Side-chain replacements in a minibinder against a Sphingobacteriaceae methylesterase

The starting design was an 84-residue helical minibinder that lay with its third helix along the target, a protein-glutamate methylesterase from Sphingobacteriaceae. All structures and changes in binding here were computed, not measured.

Target sequence: MNKGNKILLLGGSAGGFGVILNLLKSIPKNFQIPILVIVHRNPKFESNFEQVLKKNYALQIKSAEDKEQIQGGKVYFAPPGYHLLIEPDFKLALDNSEPVQFSRPSIDVTFESASEVYKENCIAILFSGANQDGAKGLLAIKNRGGICIVQHPDSAEVPTMPQAAIDLHAQHHIYTTEEIVKYIDHLNGLV

Starting design: MSRLERLLRTPEGRRAYREFQRIKERLEREYDRLLAQAAREHKRDRSRESSEFTKIRLEMRYQQGLDAAANRLQRQMDRDERRV

The two are predicted to dock like this:
């Protein structure tokens, strides 16, 4: 297994944001797989929460920038108002094409983009959310040989998003938050 | 033809889209009201960190409501595509 080429993708909406932040807080400084986070945002409402979070997290948390090289040890949040894409040279791109399911960033867009570039090296986790965004993107990752995990709907604040992925058979695993933490610890042990 | 343009061809689709817009506008007004209320209630705590957490928390509340409304509109679009 080639760990140097992996990417970890975390997708969710409002019910998933807090779960994702708590998960990220548990990740130790030596974790080398780069992490992309796609949570539904709105450019009308400005916040610099990434800068405030830096003190309490071992990994560097930042808002993704256009043409930025993807690096391990970092967590990239998709900024509001743009789709977050991965280019064939492993750089991030910000795209202002049409919203998907009335959202930009869209989880589907980033997951599909990542599947094209990282292929079987994608590890994607879809969390709590209130619509179906992310389900088709997770299926795209699965079809390219990536590892696809869905937060257990019974433990999700809003099960609509993880259930949509399950209805498409887009997942390999349905994990609780605790099981997701253990999985990520396992990934770190295999580097 | 875009999926939105297809939706707007029928009275049912136009009604669904107007309802989505009304919900979005209501959620935007709620965000503004709650942010103003929080500023008044947190006079003692004027830190930049508290302000940024309040803004992102209220944005997440807005997005939860908008995502639910978008899901309903998405179902209408899916129904229209099956009829075409």
């Amino acid at each position: 297994m080639n760990k140097g080429n992996k990417i970890l993708l975390l997708g969710g909406s409002a019910g998933g944001f807090g779960v994702i932040l708590n998960l990220l807080k548990s990740i130790p400084k030596n974790f080398q797989i780069p992490i992309l986070v796609i949570v539904h945002r709105n450019p009308k409402f400005e916040s610099n929460f990434e800068q405030v979070l830096k003190k309490n997290y071992a990994l560097q948390i930042k808002s993704a920038e256009d043409k930025e090289q993807i690096q391990g040890g970092k967590v990239y949040f998709a900024p509001p108002g743009y789709h977050l894409l991965i280019e064939p040279d492993f750089k991030l791109a910000l795209d202002n094409s049409e919203p998907v399911q009335f959202s930009r960033p869209s989880i589907d867009v980033t997951f599909e983009s990542a599947s094209e570039v990282y292929k079987e090296n994608c590890i994607a986790i879809l969390f709590s959310g209130a619509n179906q965004d992310g389900a088709k993107g997770l299926l795209a990752i699965k079809n390219r040989g990536g590892i696809c995990i869905v937060q257990h709907p019974d433990s999700a604040e809003v099960p609509t998003m993880p259930q949509a992925a399950i209805d498409l058979h887009a997942q390999h695993h349905i994990y609780t938050t605790e099981e997701i933490v253990k999985y990520i610890d396992h990934l770190n042990g295999l580097v | 033809m875009s999926r939105l343009e297809r939706l707007l061809r029928t009275p049912e689709g136009r009604r669904a889209y107007r309802e989505f817009q009304r919900i979005k506008e209501r959620l935007e007004r709620e965000y503004d009201r709650l942010l103003a209320q929080a500023a008044r209630e947190h006079k003692r705590d004027r830190s930049r960190e508290s302000s940024e957490f309040t803004k992102i928390r209220l944005e997440m509340r807005y997005q939860q409501g908008l995502d639910a409304a978008a899901n309903r509109l998405q179902r209408q679009m899916d129904r229209d595509e099956r009829r075409v």

On helix 3, binder F53, I56 and M60 covered a hydrophobic stretch formed by target A14, F17, F49, V52 and L53. Binder E52 hydrogen-bonded to target S47 and N48, E59 paired with target R41, and D67 hydrogen-bonded to target S13 and H40. From helix 2, binder E28 and Y31 reached target K44 and F45.

Predicted binding for E52V+M60L+D67Q+Q74S was far weaker than for the starting design. The mutant could not be placed reliably on the target. Removing the hydrogen-bonding carboxylates of binder E52 and D67 was a plausible cause.

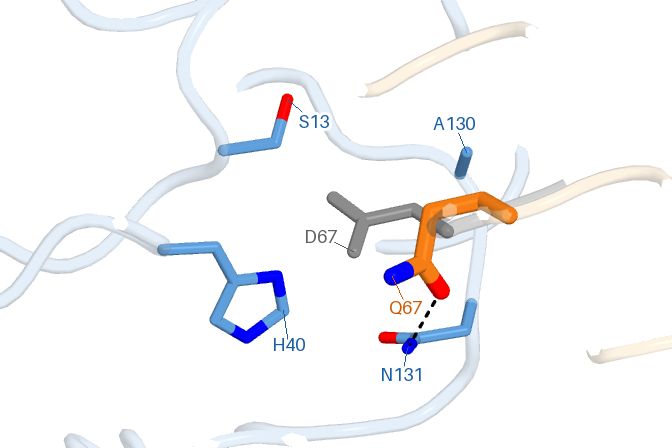
D67Q beside target S13, H40, A130 and N131, with the old side chain gray, the new one orange and target residues blue. Throughout, dashed lines are the polar contacts of just the one model drawn; the text counts only contacts that most of the models share.

With A70G+N71D, modelled binding went down. Glycine gave up the methyl group that had rested on target F102, while the aspartate stayed against target N131. Farther off, binder E49 lost its salt bridge to target K55.

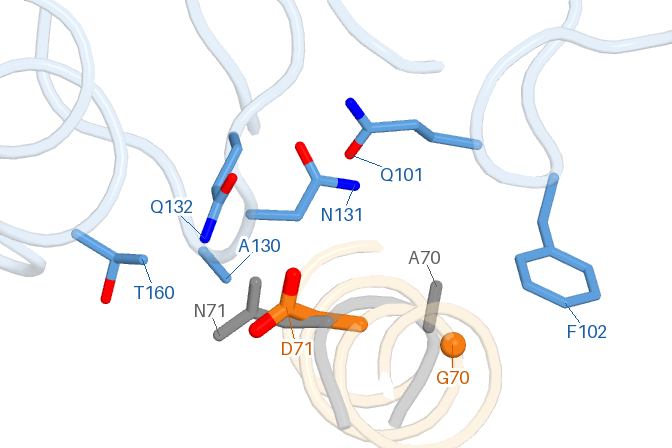
A70G+N71D near target F102 and N131.

Y31F+E49A+E52R+I56S sent predicted binding sharply downward. No dependable binding mode emerged. The replacements reversed the charge at binder position 52 and put a small polar serine where isoleucine had met target F17 and F49, either of which could have hurt.

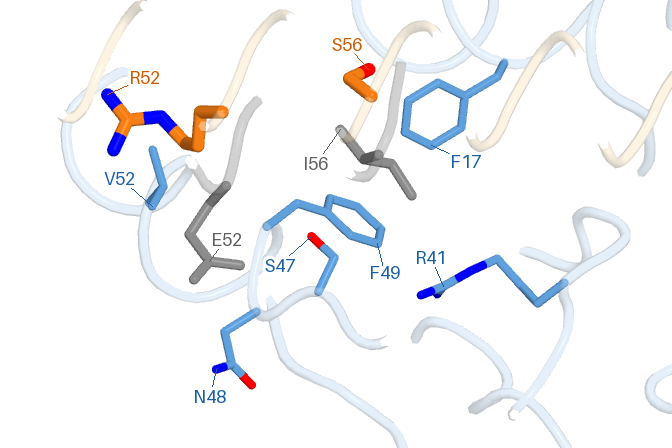
E52R+I56S, overlaid on the earlier design's pose, near target F17, S47, N48 and F49.

F20Y+E49D+E52M+I56L was computed to destabilize binding. Leucine kept the contacts with target F17 and F49, but methionine only leaned on target V52, without the glutamate's hydrogen bonds. The salt bridge from binder E59 to target R41 also disappeared, so lost polar contacts may explain the drop.

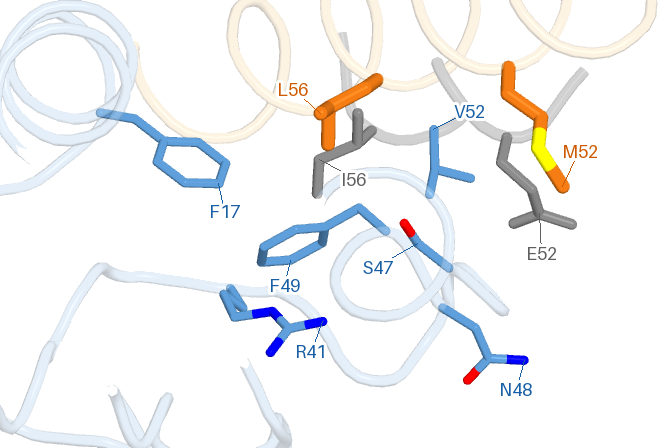
E52M+I56L among target F17, S47, F49 and V52.

The E52S+I56V+Q63S+N71H mutant was predicted to be a far worse binder than the running best. Its position on the target was uncertain. Shorter side chains at binder 52, 56 and 63 may have left gaps against target N48, F17 and H40, respectively.

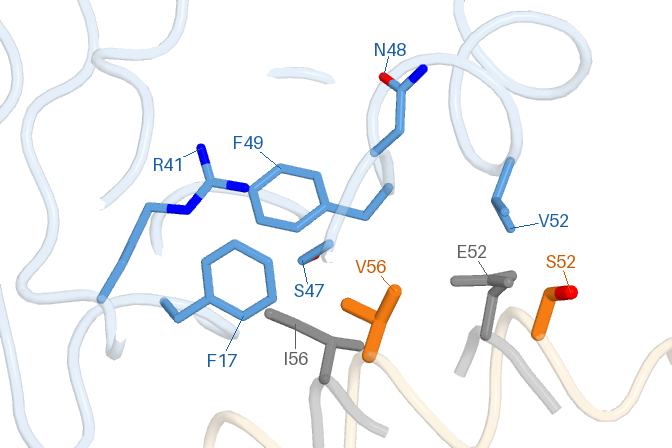
E52S+I56V with target F17, S47, N48 and F49.

For Y31I+E59D, expected binding strength was much lower. The model gave no trustworthy complex. Both original residues had touched target F45, and aspartate, a methylene shorter than glutamate, may have struggled to reach target R41 and the backbone of target N42.

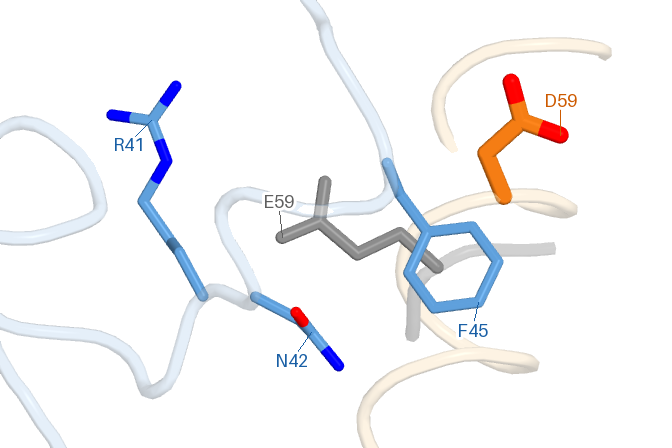
E59D beside target R41, N42 and F45.

With E28Q+F53L, predicted binding fell. The neutral glutamine made a hydrogen bond to target K44 in place of a salt bridge, and leucine made no lasting contact where phenylalanine had covered target V52 and L53.

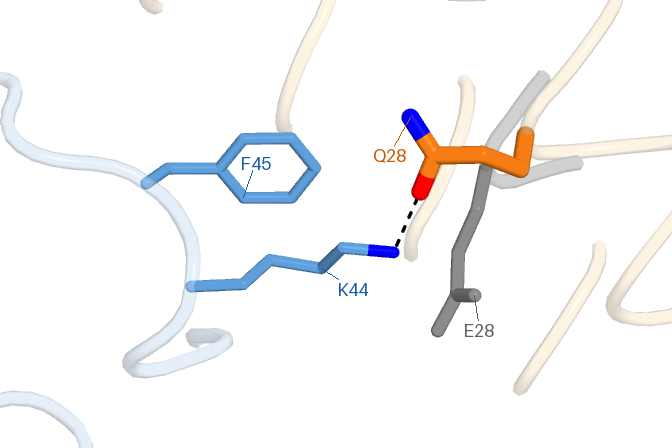
E28Q beside target K44 and F45.

E28D+F53L+L66F+A70G moved predicted binding upward. Aspartate preserved the salt bridge to target K44, and this time binder L53 did rest on target L53. Binder L66 had only grazed target N42, whereas F66 packed against target F102, which binder G70 hardly reached. That aromatic pairing may have supplied the gain, though it was never tested alone. F53L and A70G had each appeared in a weaker mutant, so context seemed to matter. All four replacements were carried forward as the running best.

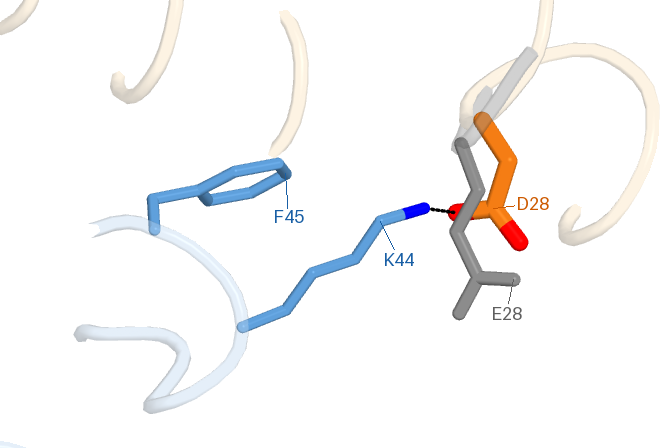
E28D beside target K44 and F45.

Y31F+R48Y+E52F+M77I came out roughly neutral for modelled binding. Binder F52 exchanged the glutamate's hydrogen bonds for packing against target F45, F49, V52 and L53, suggesting that a large ring could compensate for them. Binder F31 shifted to target N42, while binder Y48 and I77 made only glancing contact. These replacements were not kept.

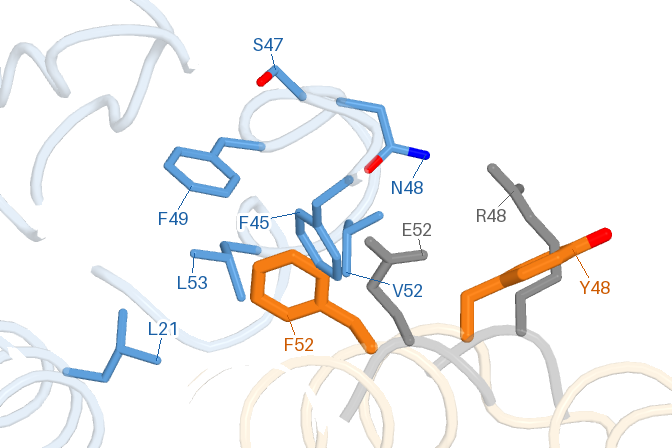
R48Y+E52F near target F45, F49, V52 and L53.

The L53W+N71D mutant was a worse predicted binder than the running best. Tryptophan spread over target L21, V52 and L53, but neighboring binder E52 lost its hydrogen bond to target S47. Binder D71 still touched target N131. Both mutants carrying N71D declined, which cast suspicion on that charge without isolating it.

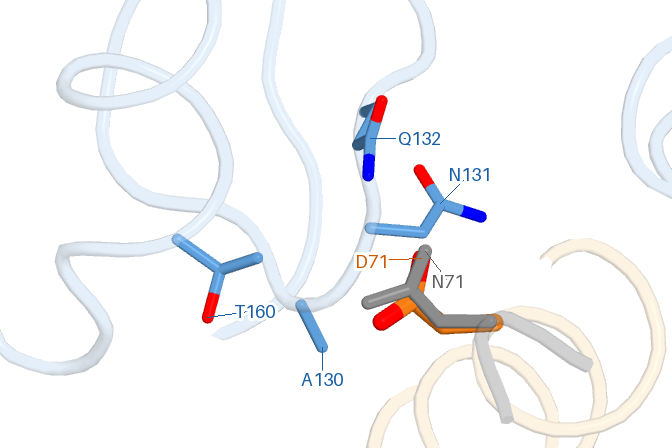
N71D near target A130, N131, Q132 and T160.

Computed binding for R48E+R82A was stronger than for the running best. Binder position 48 lay against target V52 before and after, and position 82 had no persistent contact either way, so the contacts did not explain the gain. Both replacements made the binder less positive, which might have mattered at longer range. Both were carried forward.

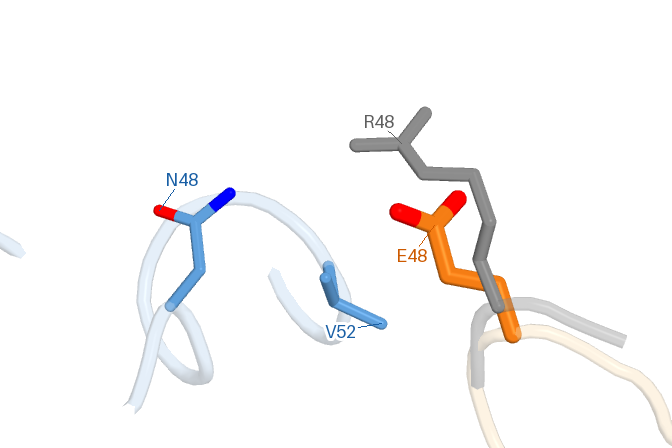
R48E beside target N48 and V52.

With E41R+E48R+F66Y+V84A, predicted binding dropped. The restored arginine at binder 48 no longer met target V52, and binder E52 lost its hold on target F49. Tyrosine kept the contact with target F102, while binder 41 and 84 stayed off the interface. A penalty for added positive charge would fit the previous result.

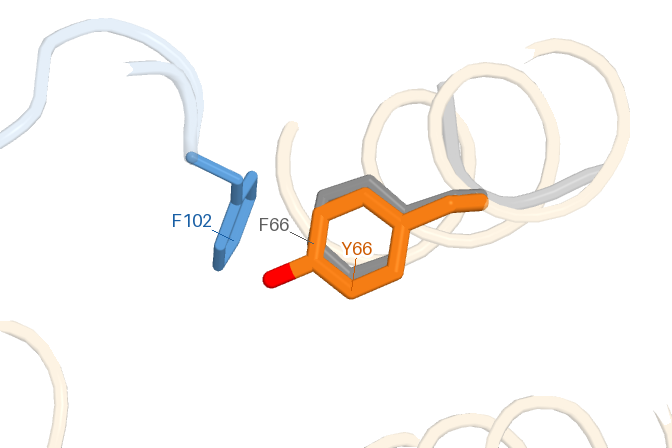
F66Y beside target F102.

I56L+E59G+F66N+G70P pushed modelled binding steeply downward. No convincing docked arrangement was found. The replacements removed the partners of target R41 and F102 at binder 59 and 66, and the new glycine and proline probably weakened helix 3 itself.

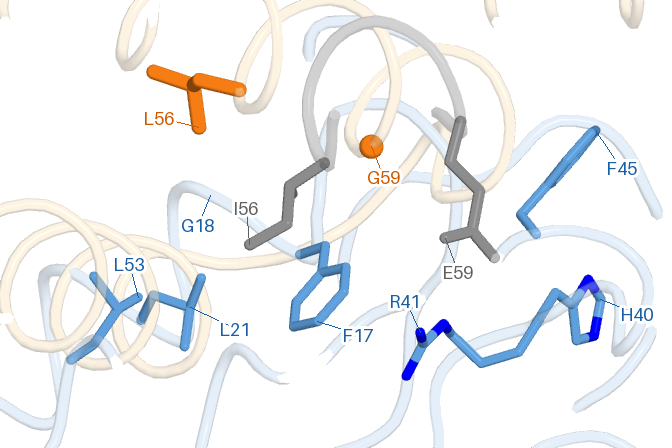
I56L+E59G, overlaid on the earlier design's pose, near target F17, R41 and F45.

E41R+S51P+Q64H+F66Y was predicted to be strongly destabilizing for binding. Histidine kept target A14 but lost target V158, and tyrosine moved from target F102 to F45. Proline lacks a backbone amide hydrogen and may have distorted helix 3, since nearby binder E49 and E52 lost hydrogen bonds to target N56 and S47.

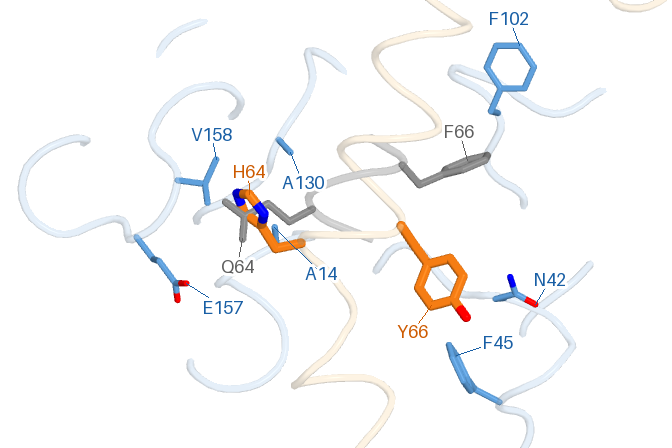
Q64H+F66Y among target A14, F45, F102 and V158.

The Q63T+D67Y mutant was expected to bind far worse than the running best. Threonine only brushed target H40. Tyrosine found target F102 and S103 but gave up the aspartate's hydrogen bonds to target S13 and H40, a polar site that seemed better suited to a compact carboxylate.

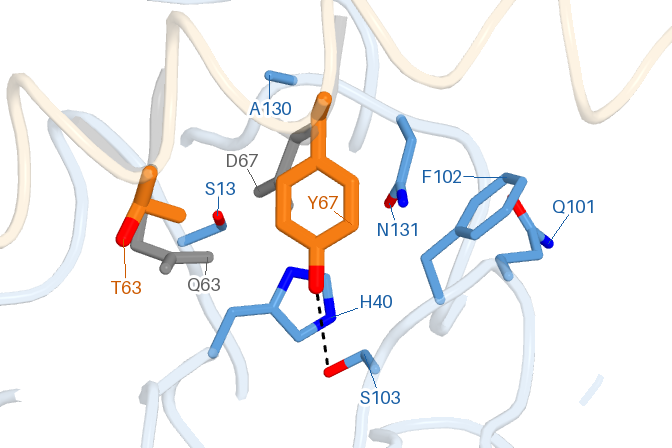
Q63T+D67Y near target S13, H40, F102 and S103.

With D28S+Y31W+E52L+E59L, modelled binding went down a long way. Serine offered target K44 a hydrogen bond instead of a salt bridge, and tryptophan lay against target K44 and F45. Binder L52 touched target F49, V52 and L53, and binder L59 touched target F17, R41, N42 and F45, but neither could make the glutamates' polar bonds. The new packing apparently could not make up for three lost carboxylates.

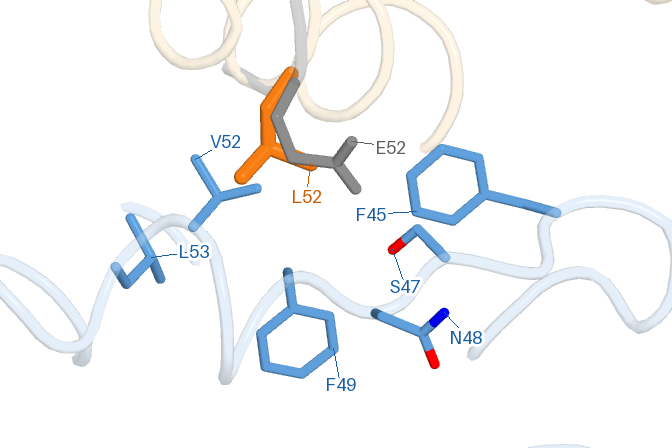
E52L near target S47, N48, F49, V52 and L53.

Predicted binding strength for L53Y+Q63D+A68I+Q74Y was far lower than for the running best. Binder Y74 gained packing against target Q101 and F102, but the other new side chains just skimmed the surface. Binder E59 lost its salt bridge to target R41, perhaps disturbed by the extra carboxylate one helical turn away.

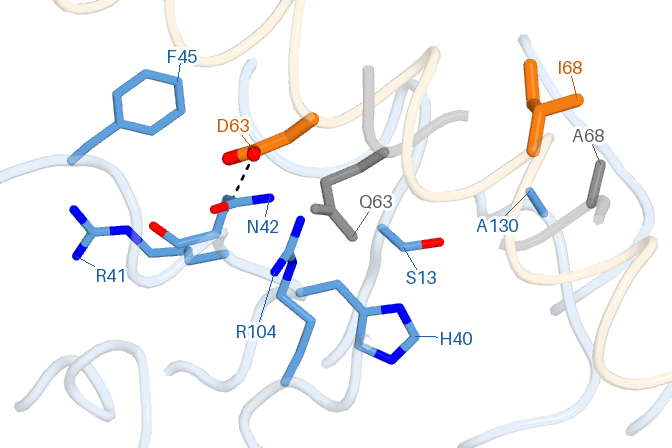
Q63D+A68I near target H40, R41, N42, F45 and A130.

F20Y+E49R+L53I+E59M took computed binding sharply downward. Methionine settled against target F17 and F45 but had no charge to pair with target R41. Binder R49 and I53 both let go of target L53, and the hydrogen bond to target N56 went too. Binder Y20, like the phenylalanine before it, scarcely reached target F102. Losing contacts at several points along helix 3 probably accounted for the decline.

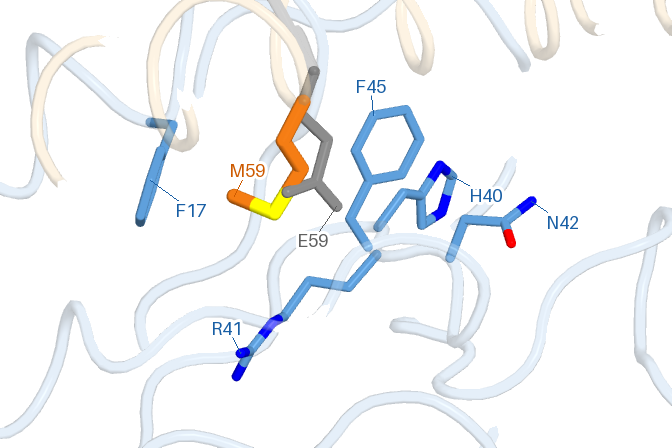
E59M among target F17, R41, N42 and F45.

The best design overall carried E28D+R48E+F53L+L66F+A70G+R82A. It was predicted to bind far better than the starting design, and its interface was modelled with confidence.

Final design: MSRLERLLRTPEGRRAYREFQRIKERLDREYDRLLAQAAREHKRDRSEESSELTKIRLEMRYQQGFDAAGNRLQRQMDRDEARV

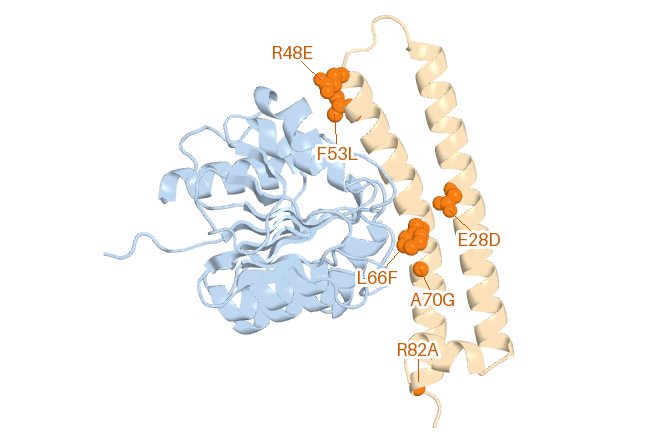
The whole final complex, with the target pale blue, the binder pale orange and the side chains that differ from the start as orange spheres.

Every mutant combined several replacements, so the preferences at single positions remained inferences. The predictions favored an unbroken helix 3 with three acidic anchors: binder E52 for target S47 and the backbone of target N48 and F49, binder E59 for target R41 and N42, and binder D67 for target S13 and H40. Every mutant that replaced binder E59 or D67 fared far worse, and at binder 52 only the one carrying phenylalanine held level. Between the anchors, the favored side chains were hydrophobic, with binder L53 on target L53, binder I56 on target F17 and F49, and binder M60 on target A14, F17 and V39. Binder F66, L73 and M77 covered target F102, while helix 2 supplied a carboxylate at binder 28 for target K44 and an aromatic ring at binder 31 for target F45. The predictions went against mutants with proline in helix 3, a smaller side chain at binder 56, aspartate at binder 63 or 71, or added arginines at binder 41, 48, 49 or 52.